# Mutating a nanobody against the transcriptional regulator YqjI

The target is YqjI from Hyphomicrobiales, possibly just one domain of it: MVRHFHERPAEEGQGRFREYMMMARGGGGFGRGGFGGPFGFGDGDGPGRPGRFLGQGQIRLLVLHLIGEEPRHGYDIIKAIEEMSGGFYAPSPGVIYPTLSYLEEAGYVVAADDGNKKRYSITDEGSAYLADNMFEASMALKALSTIGDKMKRRKERHKAEAGPELPRSVDVAMLNLREVIARKLDDDPAAASEIVRALLEFTARYE

The starting binder is a 113-residue nanobody: DVQLVESGGGLVQPGGSLRLSCAASESSTTLGHVAWYRQGPGEQRELVAVILTRGATSYADSVKGRFTISRDNAKNMVYLLMSNLRPEDTAVYYCNRLWGRPWGQGTQVTVSS

The two are predicted to dock like this:
């Protein structure tokens, strides 16, 4: 058995597992506000709080995971993350390309020319690093998968219109919430990341 | 979507061993990173062990030293060897790509005197 190989100290498992559960429920950061709203368009933070859906360390592990499954170009990584989240989150090139530079400099990936683009492949060192941090990586993956499932169900309900409905009072409250948010974003588009964070916290109460 | 199929569960006494198997339902699918999860009655599904494409492994603290995940790329199979089983290991066990979809039916492992 290779359990002690590249392994962190023993106390990490139980504490890290509970932290993974808590992080996956709430998500740490948001995508940035601006024109595109909460989906990772545009610039970083609104006043006072980080706007990133995933922390920088989580993004590094997520990118390394994706490259470890198969070699990828930088743009393909952005699309993969967007698809995993059902469109909810797409990191910007300004987040992804510095992440790739970090991973390459650390020796975890190598880049090869492929026409006018670079194609990234994981190294043995990168694979070992990913394994050593797999439970942290799993938190980011669970968060993306969870929101992706919710976004997929939302799209299916829009298409089916005759599907299960909310009680009338709840449905009216949701319509009012949408209207209030729309007016807020007309006045202050930068508020989008804060609004997404608040909505994610609200939904986490009922999960 | 990649469907993985679990097998090898059963009833075993405390201290016993079982080997679970994980295969893709379609032979054309490469497995990539594969994980075993388990879910006890009324509990959430929890990550148990991971094996990466290049063979590196990671384990939950609750199973370290007792469980071994392995892969056979020629057969496109992933295995979980469970040794020194305890009653608290009783659960439905699933294999999947890391938080992938869809989930299989799982295989029941019951550890009981």

The site on the target is mostly helical, taking in His65, Gly68, Glu69 and a long stretch from Asp124 to Asp149, along with Ile122 on a strand and Glu70 and Thr123 in loops. Nanobody residues are numbered sequentially along the chain, without an antibody numbering scheme.

Every structure and every change in binding here comes from computation, not measurement. Each variant is compared with the reference, meaning the best design up to that point.

## Y59L

What does Y59L do to the predicted strength of the complex? It weakens it greatly. The binder's Tyr59, in CDR2, only grazes the target's Phe135, yet with leucine there the nanobody has no reliable placement. So faint a contact does not explain the loss; the aromatic ring may help support the nanobody's own structure.

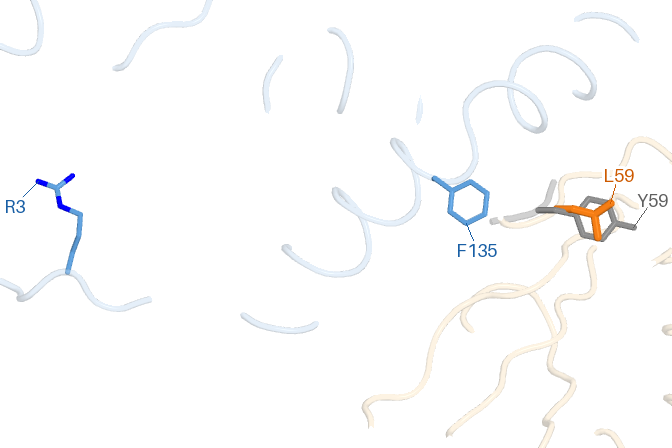
Y59L near the target's Arg3 and Phe135, with the old side chain in gray, the new one in orange and target residues in blue. Here and below, any dashes link polar atoms that lie close in one sampled model; the description keeps to bonds found in a majority of the models.

## R54E

What happens to predicted affinity with R54E? It falls sharply. Arg54, in the binder's CDR2, forms a salt bridge with the target's Asp124, hydrogen-bonds to the Ile122 backbone and rests against Ile122 and Ser127. The glutamate variant yields no dependable pose, probably because a shorter, negative side chain cannot replace those bonds and would repel Asp124.

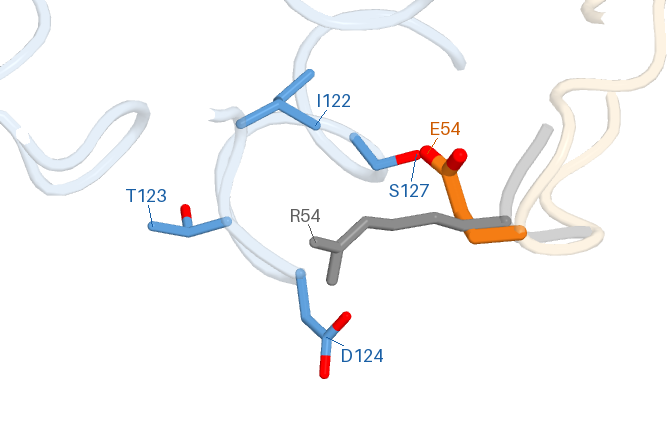
R54E laid onto the reference pose, with target residues Ile122, Thr123, Asp124 and Ser127.

## L98F

Is L98F good or bad for modelled binding? Bad. The binder's Leu98, in CDR3, nestles against the target's His65, Met134 and Leu141. Phenylalanine is also hydrophobic, but it leaves the binding position uncertain, suggesting that this spot has too little room for a rigid ring.

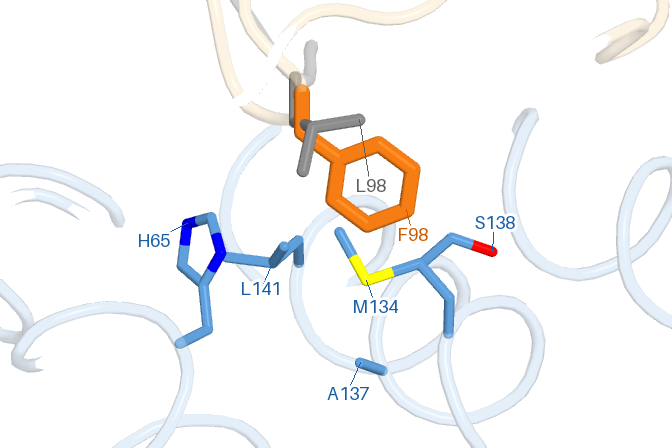
L98F among the target's His65, Met134, Ala137, Ser138 and Leu141.

## G32Y

Should G32Y be considered a downgrade from the reference? No, it is a predicted upgrade. Gly32, in the binder's CDR1, makes no lasting contact, whereas tyrosine lies against the target's Glu69 and Glu70. The ring likely adds contact surface along the glutamate side chains, while its hydroxyl suits their polar surroundings. Tyr32 joins the reference.

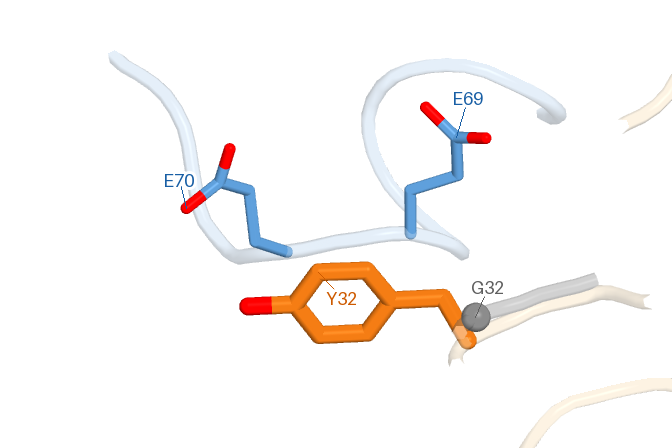
G32Y beside the target's Glu69 and Glu70.

## L52H

Does modelled binding survive L52H intact? No, it weakens severely. The binder's Leu52, in CDR2, sits on a hydrophobic patch formed by the target's Leu130, Ala131 and Met134. With histidine, no convincing complex emerges. A flat, polar ring is probably a poor match for that patch in both shape and chemistry.

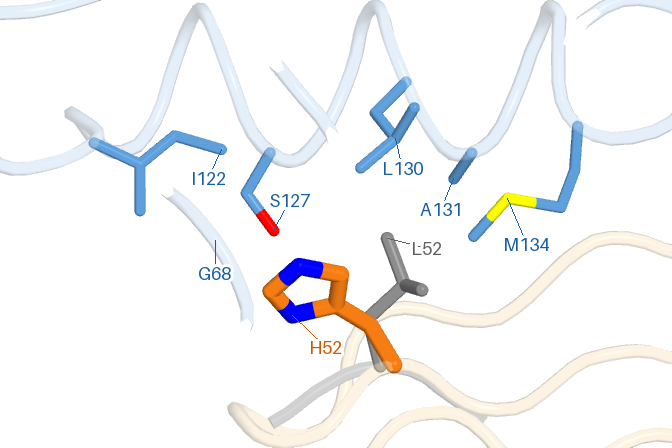
L52H with nearby target residues, including Leu130, Ala131 and Met134.

## R101G

How does R101G change the computed strength of the complex? It weakens it. Arg101, in the binder's CDR3, hydrogen-bonds to the target's Ser145 and forms a salt bridge with Asp149; glycine keeps no stable contact.

The effects spread. The binder's Leu52 and Ser58 lose their packing against the target's Met134, and its Trp99 loses a hydrogen bond to the Ser138 backbone while gaining contact with His65. The arginine appears to help hold the wider interface in place.

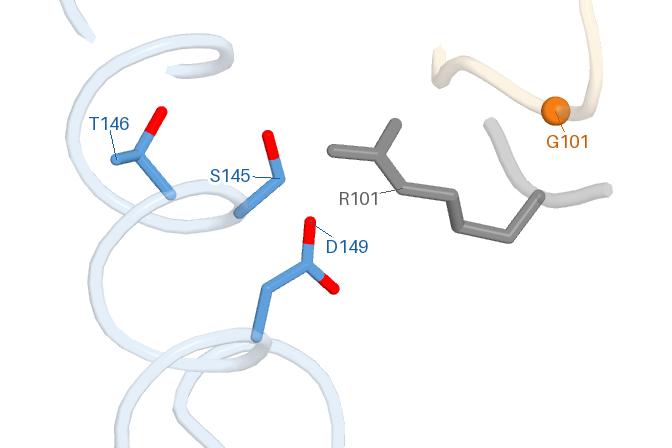
R101G near the target's Ser145, Thr146 and Asp149.

## R97M

What does R97M do to predicted affinity for the target? It lowers it drastically. The binder's Arg97, in CDR3, only brushes the target's Glu69, but the methionine variant has no trustworthy pose. That light contact alone does not account for the result. Methionine is long but neutral, so the missing ingredient may be positive charge near the glutamate.

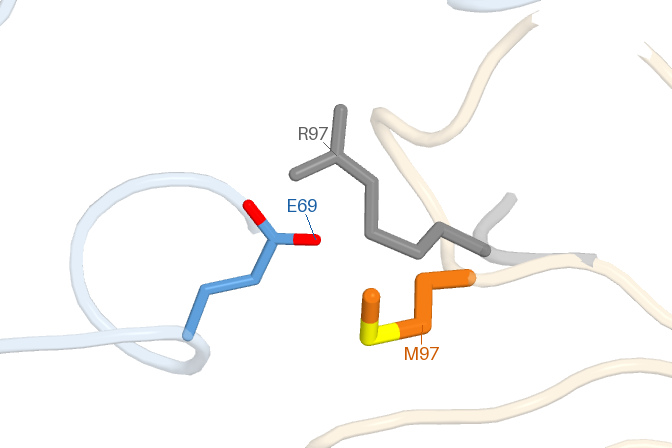
R97M laid onto the reference pose, beside the target's Glu69.

## L52I

Good or bad for predicted binding: L52I? Bad. Isoleucine at the binder's position 52 touches the same target residues as leucine: Leu130, Ala131 and Met134. However, the nanobody shifts, and its Ser58 no longer rests on Met134. Isoleucine branches closer to the backbone, which may force a different seating on the patch.

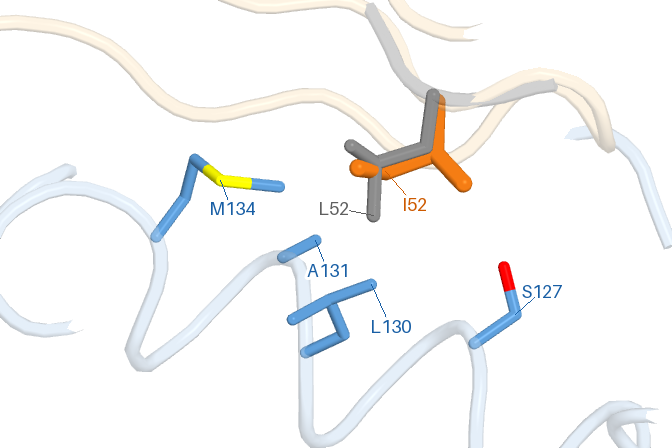
L52I with the old binder laid onto the new pose, showing the target's Ser127, Leu130, Ala131 and Met134.

## L52R

Is L52R a step down from the reference? Yes, a large one in the prediction. The binder's Leu52 fits against the target's Leu130, Ala131 and Met134, while arginine gives no well-defined complex. A long, charged side chain is presumably hard to accommodate on this nonpolar surface.

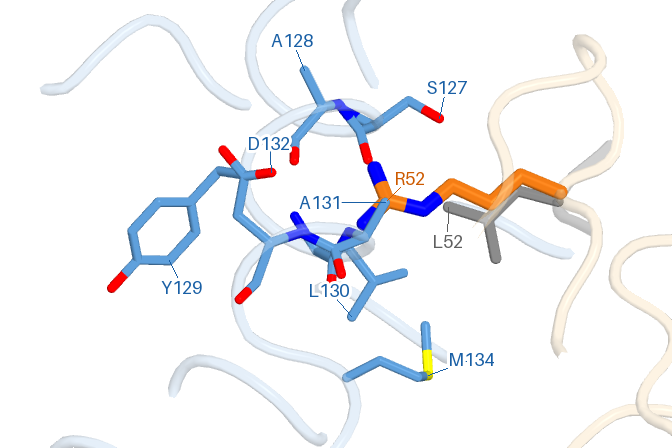
L52R laid onto the reference pose, with target residues including Leu130, Ala131 and Met134.

## V50E

Does predicted binding come through V50E intact? No, it is much weaker. Val50, in the binder's CDR2, leans on the target's Met134, and with glutamate the nanobody finds no settled position. Burying a carboxylate against methionine would strip away water without supplying a charge partner, a likely reason for the loss.

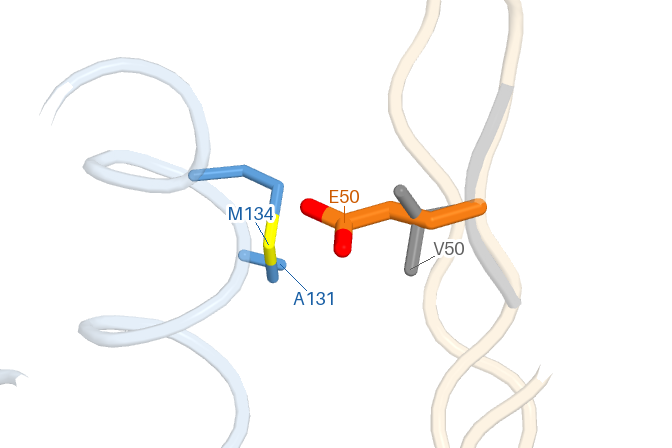
V50E laid onto the reference pose, near the target's Ala131 and Met134.

## R101S

What does R101S do to the modelled strength of the complex? It weakens it greatly. The binder's Arg101 bonds to the target's Ser145 and Asp149, whereas the serine variant cannot be placed with confidence. Like glycine, serine lacks the reach and charge that those bonds seem to need. The contacts do not explain why it fares worse than glycine.

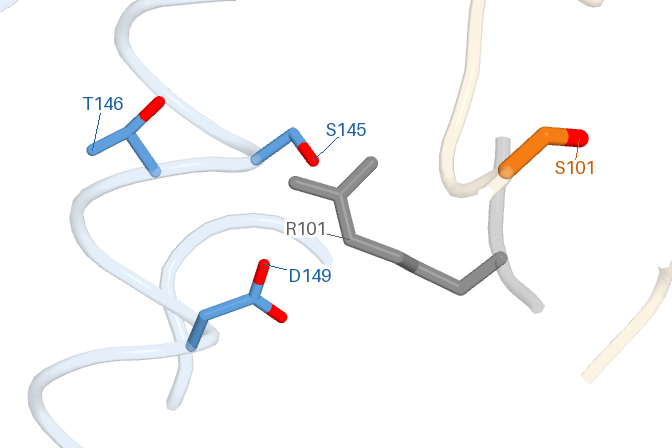
R101S near the target's Ser145, Thr146 and Asp149.

## R54H

How does predicted affinity respond to R54H? It drops. The binder loses Arg54's salt bridge to the target's Asp124 and its hydrogen bond to the Ile122 backbone. The pose moves, and histidine merely skims Gly68, Ile122 and Ser127. Short and mostly neutral, it does less harm than glutamate, but both results suggest a need for arginine's length and positive charge.

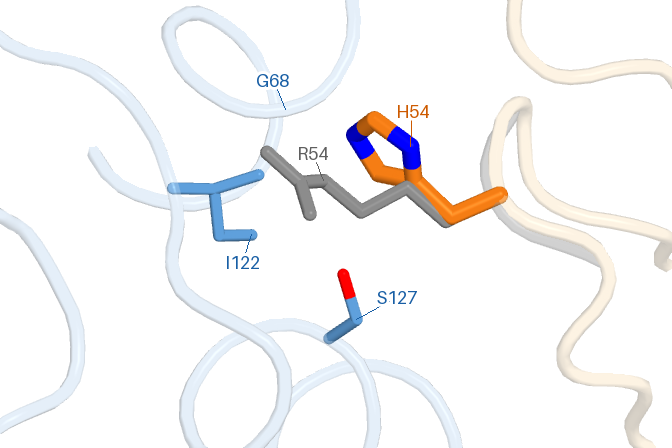
R54H with the old binder laid onto the new pose, showing the target's Gly68, Ile122 and Ser127.

## H33N

Is H33N good or bad for computed binding? Good. In the reference, His33 of the binder's CDR1 lies against the target's Gly68 and Glu69. Asparagine gives up Gly68, keeps Glu69, and both touches and hydrogen-bonds to His65. Its compact amide seems better placed to make that bond than the histidine ring. Asn33 is carried forward alongside Tyr32.

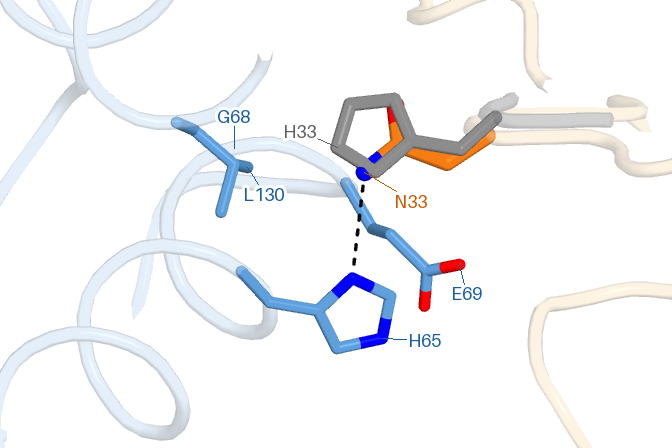
H33N among the target's His65, Gly68, Glu69 and Leu130.

## L52I in the presence of Asn33

Is L52I a downgrade from the updated reference? Yes, and a steep predicted one. The binder's Leu52 covers the target's Leu130, Ala131 and Met134; this time isoleucine trades Met134 for Ser127. The binder's Thr53 gains a hydrogen bond to the target's Gly68 backbone, without making up the difference. On both references, isoleucine costs a contact with Met134, suggesting that shape matters here as well as hydrophobicity.

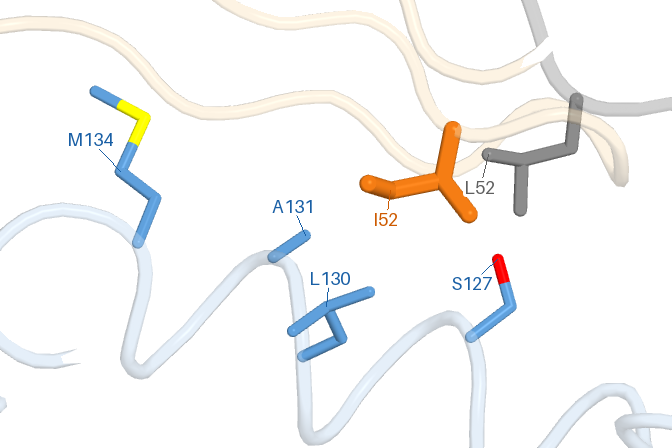
L52I beside the target's Ser127, Leu130, Ala131 and Met134.

## A56N

Does modelled binding survive A56N intact? Yes, and it improves. Ala56, in the binder's CDR2, hardly reaches the target's Ser127 and Ala131. Asparagine rests against Ser127 and hydrogen-bonds to it. The gain probably comes from offering the serine a polar partner, which alanine's methyl group cannot be. Asn56 is kept.

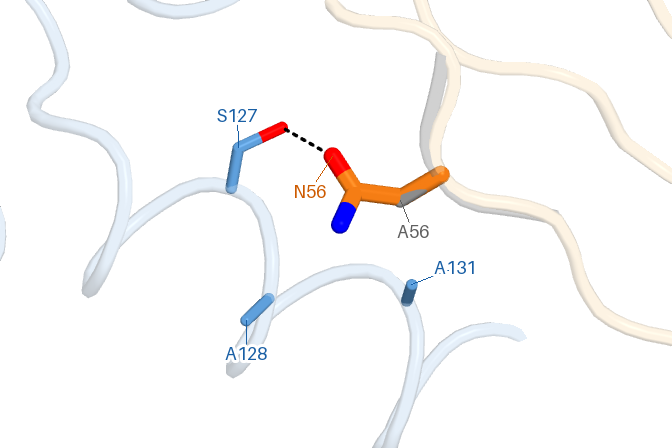
A56N near the target's Ser127, Ala128 and Ala131.

## The resulting design

The best design combines G32Y, H33N and A56N: DVQLVESGGGLVQPGGSLRLSCAASESSTTLYNVAWYRQGPGEQRELVAVILTRGNTSYADSVKGRFTISRDNAKNMVYLLMSNLRPEDTAVYYCNRLWGRPWGQGTQVTVSS

It is predicted to bind far better than the starting nanobody, with a confidently modelled interface. In this complex, the binder's Tyr32 rests on the target's Glu69 but no longer on Glu70, and its Arg97 forms a salt bridge with Glu69.

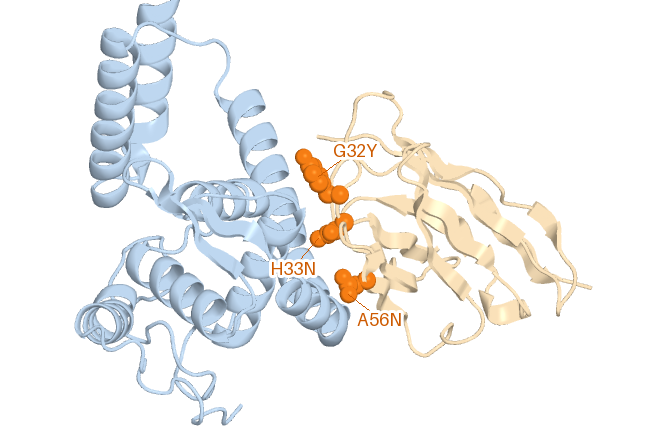
The whole final complex, with the target in pale blue, the binder in pale orange and the side chains changed by G32Y, H33N and A56N as orange spheres.

## What YqjI wants from a binder

The predictions favor a closely fitted hydrophobic center, with the binder's Val50, Leu52 and Leu98 gathered around the target's Met134. The binder's Ser58 and Trp99, never mutated here, add packing and hydrogen bonds along the stretch from Ala131 to Ser145.

Around that center, they favor long, positive side chains facing the target's acids: Arg54 at Asp124, Arg97 at Glu69 and Arg101 at Asp149. They also favor tyrosine at binder position 32, against Glu69, and compact amides at 33 and 56, bonding to His65 and Ser127.

They disfavor charged or polar groups in the center, even modest shape changes at 52, a phenyl ring at 98, and short, neutral or acidic replacements for the arginines. They also favor keeping the binder's Tyr59, even though it makes so little contact with the target.